The target was trafficking protein particle complex subunit 2-like protein, from Rhabditida.

Target sequence: MVISVAIITKESSPLYLNVSEKESSREFDIQMFIYCSLDIVDEKVFGANKTLELYLGPLISDQNFKSFGYVTSTNVKMIIVTEVGDISLKDQDIRSMFKRLHSAYCNSLSNPFYVPGQLIKSKVLDETVKEIFAT

Starting nanobody, numbered sequentially along the chain: QVQLQESGGGLVEAGGSLRLSCLGSGLISSFNYVGWFRQAPGKEREFVASIYFKRGITNYADSVKGRFTISRDNAKNTVYLQMSSLKPEDTAVYYCAGRRYGEPTVWGQGTQVTVSS

Computed backbone of the complex, before any changes:
């Protein structure tokens, strides 16, 4: 089950962070987990074994949470957090979720009133994330 | 195991300032992430500010942006929360928390901040 989605700038500032309503009691632990995951994103992007693929795969896991990463060509970082041990979510499902998330992110940037670097306020992004949480 | 201890709370007038300290019993830099949280009477504990040590990434709750600053001093083994322009709504017990990758969150005991109008 997907429990959180984050979009983070190349400078590591948050642009979007959503935690599933049923996980609200663990919201702070999930936020801390997301920030810890950023180190692995950087290792995969800037390490010796650079990849051409935007999807980074699994990042970290602990007793409760598992994270997956995705980086756009402009170095915007996307994190999906799942419950650990959810066998219903396959790697291809996570890849599909990132593709939808990336598309919704790009849609949000076409708003002429959006100020780059600010938190994203987008109905399309929120709806996409709600569908991801429902999967 | 590093333990965390908050200090610097107290009574302050609205518009005033306080600096909270979070001291580690061992190296606080051994945490990846240190944050401040608060809990007002009858309310749930809420996020205030965080710092990710390796990169110096900071994050703030909207309610404190521009008024509070989280910082660290590794030589003093301490994380600070500088609070300014304090409001009665900031009255709460403030908690320091630290986390290492793959380990549970470590919480401090809390320090009371009371902002009088």
């Amino acid at each position: 089950m997907v429990i959180s989605v984050a979009i983070i700038t190349k400078e590591s500032s948050p642009l979007y962070l959503n935690v599933s309503e049923k996980e609200s009691s663990r919201e702070f632990d999930i936020q801390m987990f997301i920030y810890c995951s950023l180190d692995i994103v950087d290792e995969k992007v800037f390490g010796a074994n650079k990849t051409l693929e935007l999807y980074l795969g699994p990042l970290i896991s602990d007793q409760n949470f598992k994270s997956f990463g995705y980086v756009t060509s402009t170095n915007v970082k996307m994190i999906i957090v799942t419950e650990v041990g959810d066998i219903s979510l396959k790697d291809q499902d996570i890849r599909s979720m990132f593709k939808r998330l990336h598309s919704a992110y790009c849609n949000s940037l076409s708003n002429p009133f959006y100020v780059p670097g600010q938190l994203i306020k987008s109905k399309v992004l929120d709806e996409t994330v709600k569908e991801i949480f429902a999967t | 195991q590093v333990q965390l201890q908050e200090s610097g709370g107290g009574l302050v007038e609205a518009g005033g300032s306080l600096r909270l300290s979070c001291l580690g019993s061992g190296l606080i830099s051994s945490f990846n992430y240190v944050g401040w949280f608060r809990q007002a009477p009858g309310k749930e504990r809420e996020f205030v500010a965080s710092i990710y040590f390796k990169r110096g990434i900071t994050n703030y709750a909207d309610s404190v942006k521009g008024r509070f600053t989280i910082s660290r001093d590794n030589a003093k083994n301490t994380v600070y929360l500088q609070m300014s322009s304090l409001k009665p709504e900031d009255t709460a017990v403030y908690y320091c928390a630290g986390r290492r990758y793959g380990e549970p969150t470590v919480w401090g005991q809390g320090t009371q901040v009371t902002v009088s109008s």

However plausible, the structures and binding effects described here were computed, not measured.

The first mutant combined Y33L in CDR1 with R55K in CDR2. Tyr33 had rested on target Met32 and Tyr35, while Arg55 had paired with target Asp39 and Asp42, close to target Lys77. When these substitutions were introduced, predicted binding improved, and the mutant became the working design. Leu33 kept both partners and added target Phe28, and Lys55 bridged to Asp39 alone. Better hydrophobic packing or less repulsion from Lys77 could have been responsible.

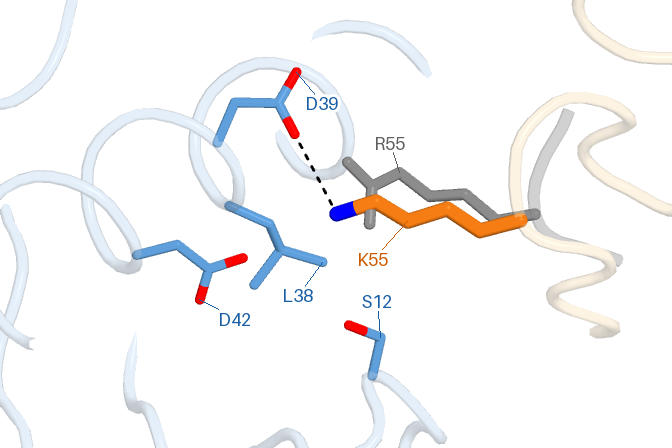
R55K beside target Asp39 and Asp42, with the old binder laid onto the new pose, the old side chain gray, the new one orange and target residues blue. These views use one predicted model apiece and draw its polar contacts as dashes; the text follows the consensus of the predictions, so the two can differ.

L33Y, R99H and Y101K came next. Leu33 had touched target Phe28, Met32 and Tyr35; in CDR3, Arg99 had engaged target Phe28 and Asp29, and Tyr101 target Met32 and Cys36. The prediction was a large regression from the working design. No reliable complex emerged, but a mostly neutral histidine would probably have lost the salt bridge to Asp29.

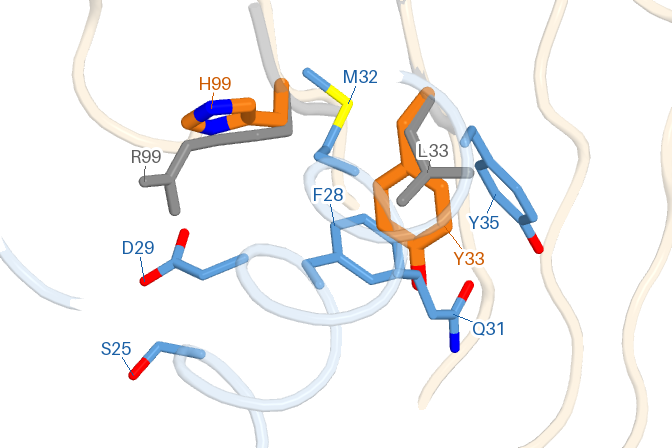
L33Y and R99H laid onto the earlier pose, near target Phe28, Asp29 and Met32.

L33F and K55Y put aromatic rings in place of the leucine on target Phe28, Met32 and Tyr35 and the lysine paired with target Asp39. For predicted binding, the pair was very harmful. The binder could not be placed with confidence, perhaps because of crowding at position 33 or the missing charge at 55.

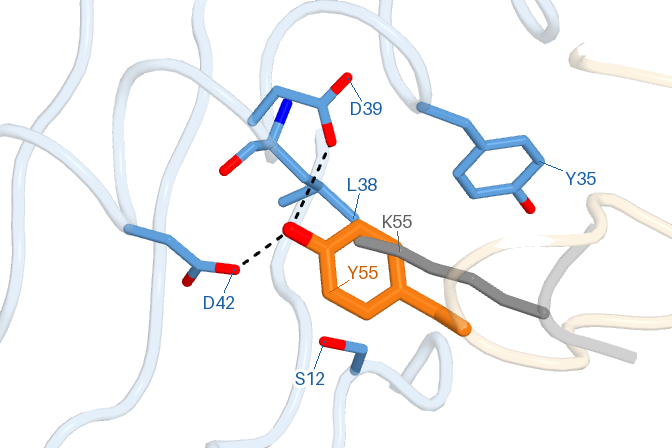
K55Y near target Leu38, Asp39 and Asp42.

I57S, G98S and Y101I altered an isoleucine lying on target Ser12, Pro14 and Tyr35, a glycine grazing target Phe28, and the tyrosine on target Met32 and Cys36. If tested, this mutant was expected to fall behind the working design. Its pose was uncertain, though smaller side chains at 57 and 101 would plausibly have buried less surface.

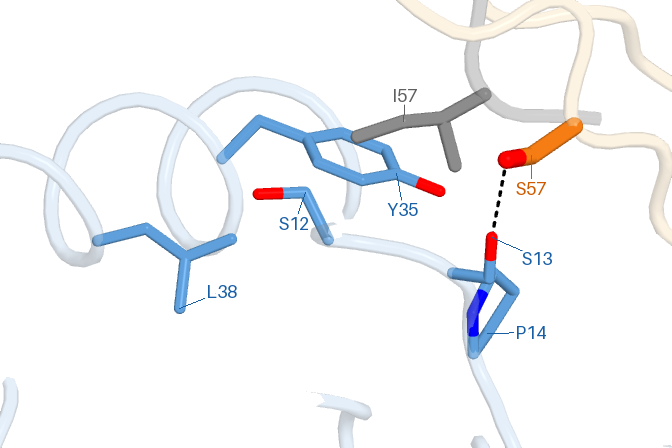
I57S near target Ser12, Pro14 and Tyr35.

Y52E and N59E added glutamates to CDR2, where Tyr52 had leaned on target Tyr35 and Asn59 had brushed target Leu17, Gln31 and Tyr35. Checked computationally, the mutant looked like a downgrade, with no dependable pose. Carboxylates are costly to bury and probably suited this partly hydrophobic surface poorly.

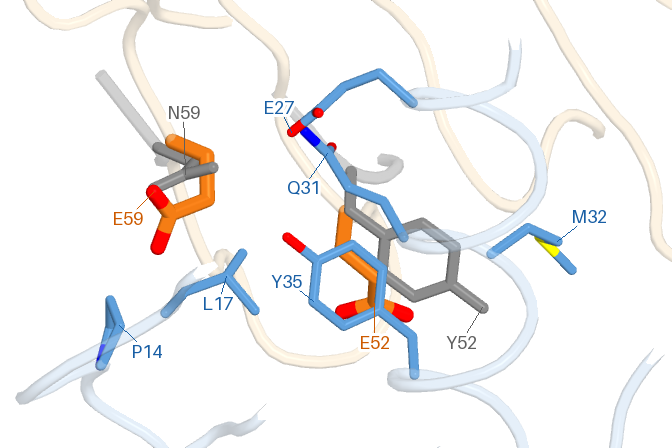
Y52E and N59E near target Leu17, Gln31 and Tyr35.

N32S and A97S changed the binder residues against target Met32 and Phe28, respectively. When both entered the working design, predicted binding held about steady, and they were not retained. Ser32 still met Met32, Ser97 only skimmed Phe28, and binder Lys55 gained target Ser12, so these small changes may have offset one another.

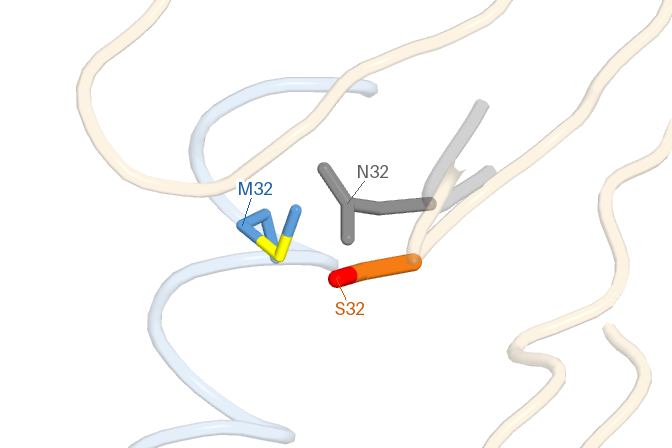
N32S beside target Met32.

I57Y and R99K replaced the isoleucine on target Ser12, Pro14 and Tyr35 and the arginine on target Phe28 and Asp29. The computed result was an improvement, and both were carried forward. Tyr57 additionally reached target Ser13 and Leu38, Lys99 kept the Asp29 salt bridge while adding target Met32, and binder Asn59 settled on target Leu17. Broader packing was a likely reason, although neither substitution was tested alone.

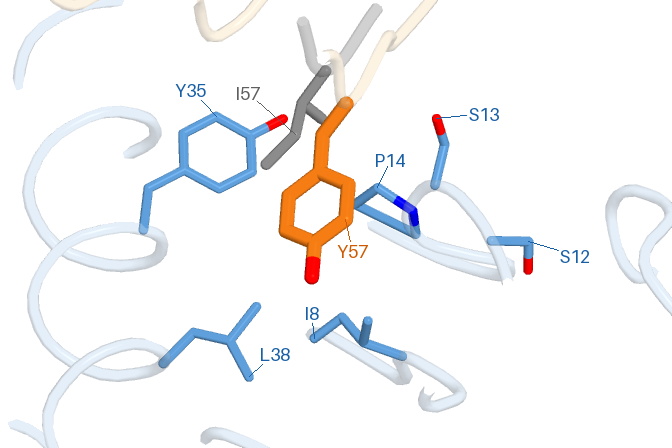
I57Y among target Ser12, Ser13, Pro14, Tyr35 and Leu38.

G35L enlarged a CDR1 glycine that had scarcely reached target Phe28, while Y57I removed the ring spanning target Ser12, Ser13, Pro14, Tyr35 and Leu38. For modelled binding, the combination was beneficial, and it became the working design. The pose shifted: binder Leu35 and Phe47 now lay against Phe28, binder Tyr52 gained target Met32, and binder Tyr101 gained target Asp29. Ile57 gave up Ser13 and Leu38, and binder Leu33 left Tyr35. Filling the space beside Phe28 may have outweighed such losses.

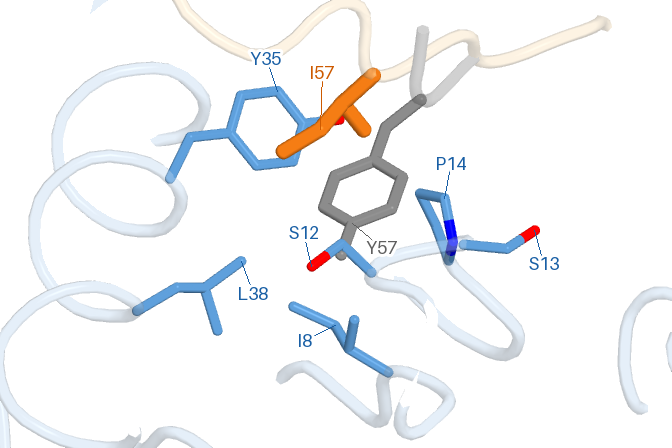
Y57I near target Ser12, Pro14, Tyr35 and Leu38.

Y52V and Y101F replaced two tyrosines. Tyr52 had covered target Met32 and Tyr35, while Tyr101 had sat among target Asp29, Met32, Phe33, Asp62 and Phe65, hydrogen bonding to Asp62. The mutant was expected to come out far behind the working design, and it had no convincing pose. Phenylalanine lacks the hydroxyl for that bond and valine has a shorter reach, so either loss could have mattered.

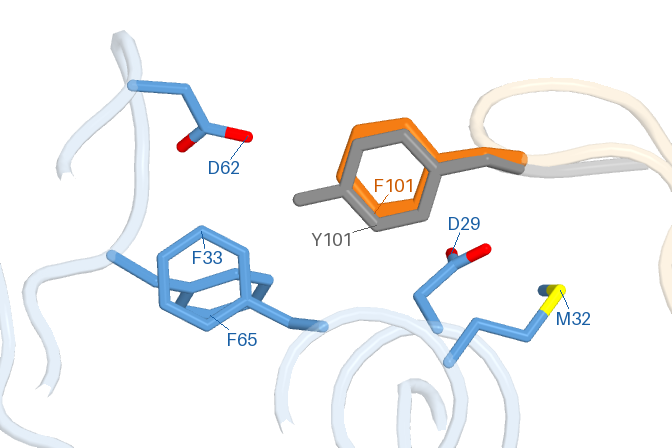
Y101F laid onto the earlier pose, near target Phe33, Asp62 and Phe65.

K55D reversed the charge facing target Asp39, and I57L reshaped the side chain on target Ser12, Pro14 and Tyr35. In silico, this looked like a severe downgrade. No trustworthy complex was obtained, but repulsion between the new aspartate and Asp39 was a plausible cause.

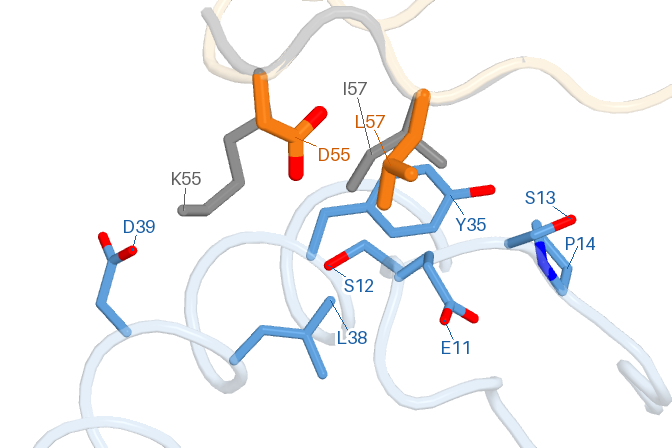
K55D and I57L laid onto the earlier pose, near target Pro14, Tyr35 and Asp39.

L35N and K55T put neutral polar residues at the binder's contacts with target Phe28 and Asp39. When they were introduced, predicted binding declined sharply and the pose became uncertain. Asparagine was probably a poor partner for the phenyl ring, and threonine could not supply a salt bridge.

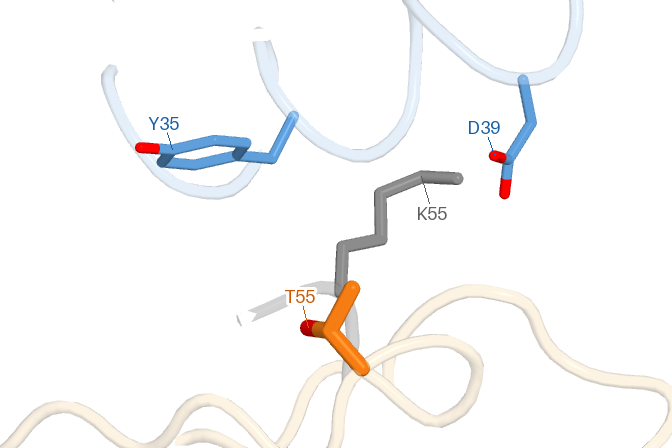
K55T near target Tyr35 and Asp39.

L33Y and L35G restored the starting residues where both leucines had touched target Phe28 and Leu33 had also met target Met32. The computed outcome was a major regression, without a reliable binding mode. This suggested that the leucines, taken together, fitted around Phe28 better than a large ring beside a gap.

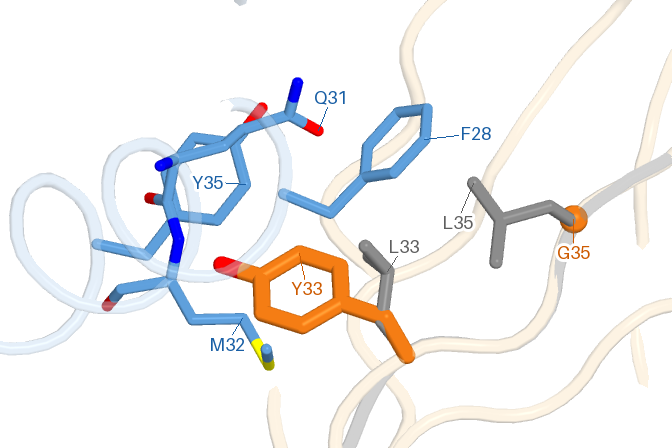
L33Y and L35G laid onto the earlier pose, near target Phe28, Met32 and Tyr35.

Y52V, K99Y and Y101K replaced the ring on target Met32 and Tyr35, the lysine paired with target Asp29, and the ring bonded to target Asp62. For predicted binding, the set was highly damaging. Its placement was unresolved, but exchanging charge and ring within CDR3 may have denied each its partner, on top of any packing lost at 52.

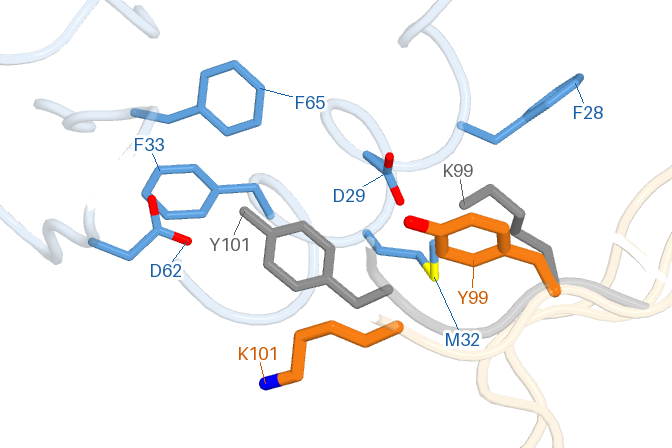
K99Y and Y101K laid onto the earlier pose, near target Asp29, Phe33 and Asp62.

Y52I and G102A changed the tyrosine on target Met32 and Tyr35 and a glycine whose backbone had hydrogen bonded to target Asp29. If tested, the mutant was expected to trail the working design by a wide margin. With no secure pose, loss of the ring could not be distinguished from possible strain in the CDR3 backbone.

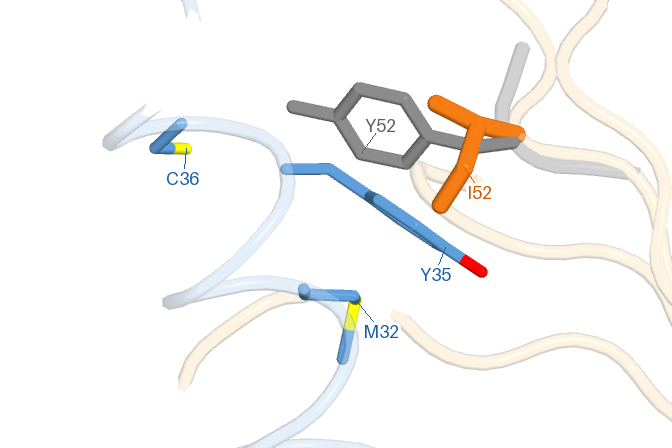
Y52I laid onto the earlier pose, near target Met32, Tyr35 and Cys36.

L35Y and N59I altered the leucine on target Phe28 and an asparagine in light contact with target Pro14, Leu17, Gln31 and Tyr35. On calculation, the mutant looked like a much poorer binder and could not be positioned reliably. Tyrosine may have been too large for the space that leucine filled, although N59I could also have contributed.

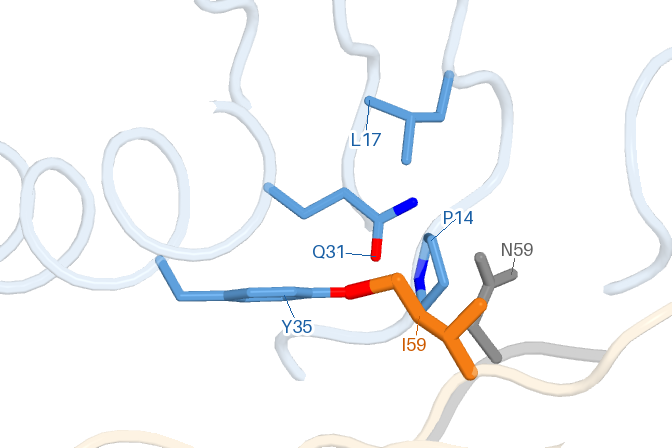
N59I near target Pro14, Leu17, Gln31 and Tyr35.

N32D, G56N and P104E followed. Asn32 had touched target Met32, whereas Gly56 and Pro104 had made no lasting contact. When the three were introduced, predicted binding improved, and all joined the working design. Asp32 stayed on Met32, and the other two still lacked steady partners. Elsewhere, binder Asp62 gained target Leu119 and binder Lys99 gained target Phe28, while binder Tyr101 lost its packing on target Asp62 but kept the hydrogen bond. These contacts did not clearly explain the gain.

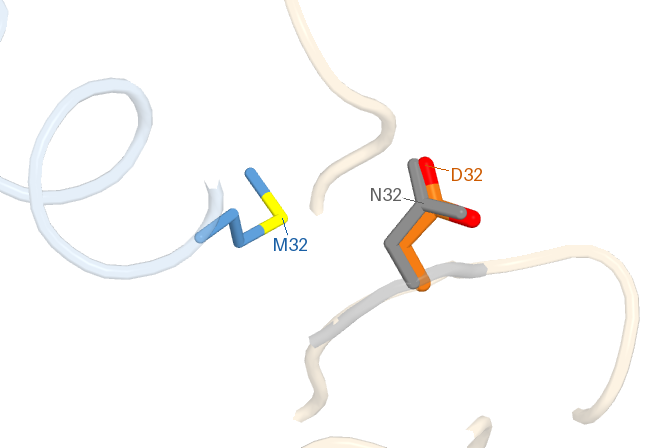
N32D beside target Met32.

R100Q and Y101G changed an arginine that had grazed target Asp29 and Met32, and the tyrosine lying on target Asp29, Met32, Phe33 and Phe65 and bonded to target Asp62. The prediction was a steep regression from the working design. No credible pose remained, plausibly because glycine left the tyrosine's site empty.

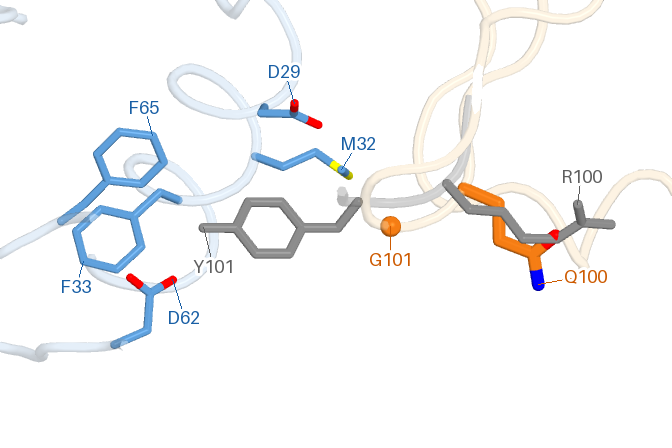
R100Q and Y101G near target Asp29, Met32, Phe33 and Asp62.

R100M and Y101Q replaced the same lightly engaged arginine and the same tyrosine bonded to target Asp62. For modelled binding, the pair was strongly detrimental. Met100 just reached target Met32, and Gln101 only brushed target Met32, Phe33, Cys36 and Asp62. Binder Gly102 lost its bond to target Asp29, and binder Asp62 lost target Leu119 and Lys121, although binder Lys54 gained a salt bridge to target Asp39. A flexible polar side chain apparently could not seat CDR3 as the ring had, though R100M may have played a part.

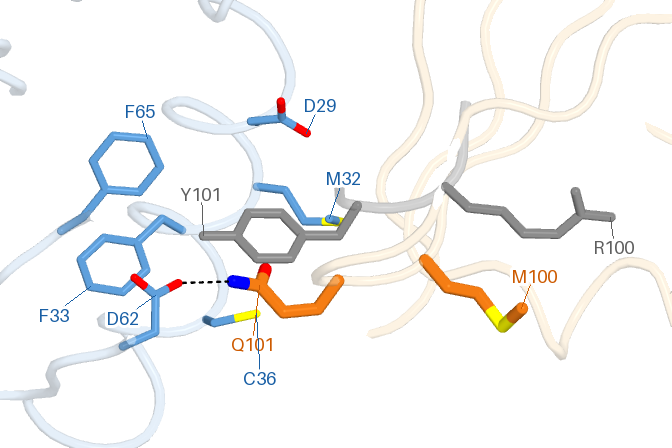
R100M and Y101Q near target Met32, Phe33, Cys36 and Asp62.

The best design overall carried N32D, Y33L, G35L, R55K, G56N, R99K and P104E. It was predicted to bind far better than the starting nanobody, through a confidently modelled interface.

Final sequence: QVQLQESGGGLVEAGGSLRLSCLGSGLISSFDLVLWFRQAPGKEREFVASIYFKKNITNYADSVKGRFTISRDNAKNTVYLQMSSLKPEDTAVYYCAGKRYGEETVWGQGTQVTVSS

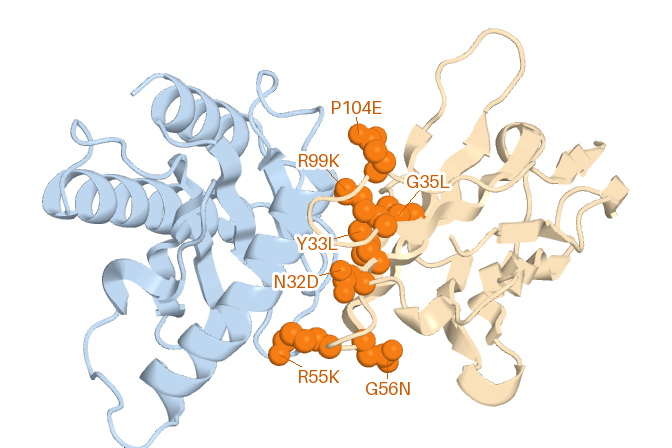
The final complex, with the target pale blue, the binder pale orange and side chains that differ from the start as orange spheres.

Taken together, the predictions favored hydrophobic cover for the target's helical Phe28, Met32 and Tyr35. On the binder, this meant leucines at 33 and 35, framework Phe37 and Phe47, tyrosine at 52, and isoleucine or tyrosine at 57, reaching toward target Pro14. Around that core they favored positive side chains at binder positions 55 and 99, facing target Asp39 and Asp29. In CDR3, Tyr101 offered a ring to target Phe33 and Phe65 and a hydroxyl to target Asp62, while Gly102 bonded through its backbone to target Asp29. The binder's framework Asp62 and Lys65 engaged the target loop around Leu119.

The predictions disfavored mutants that removed the positive charge at 55 or 99, replaced either Tyr52 or Tyr101, put rings at 33 or 35, or made 35 small or polar. Because every mutant combined substitutions, each of these single-position preferences remained an inference.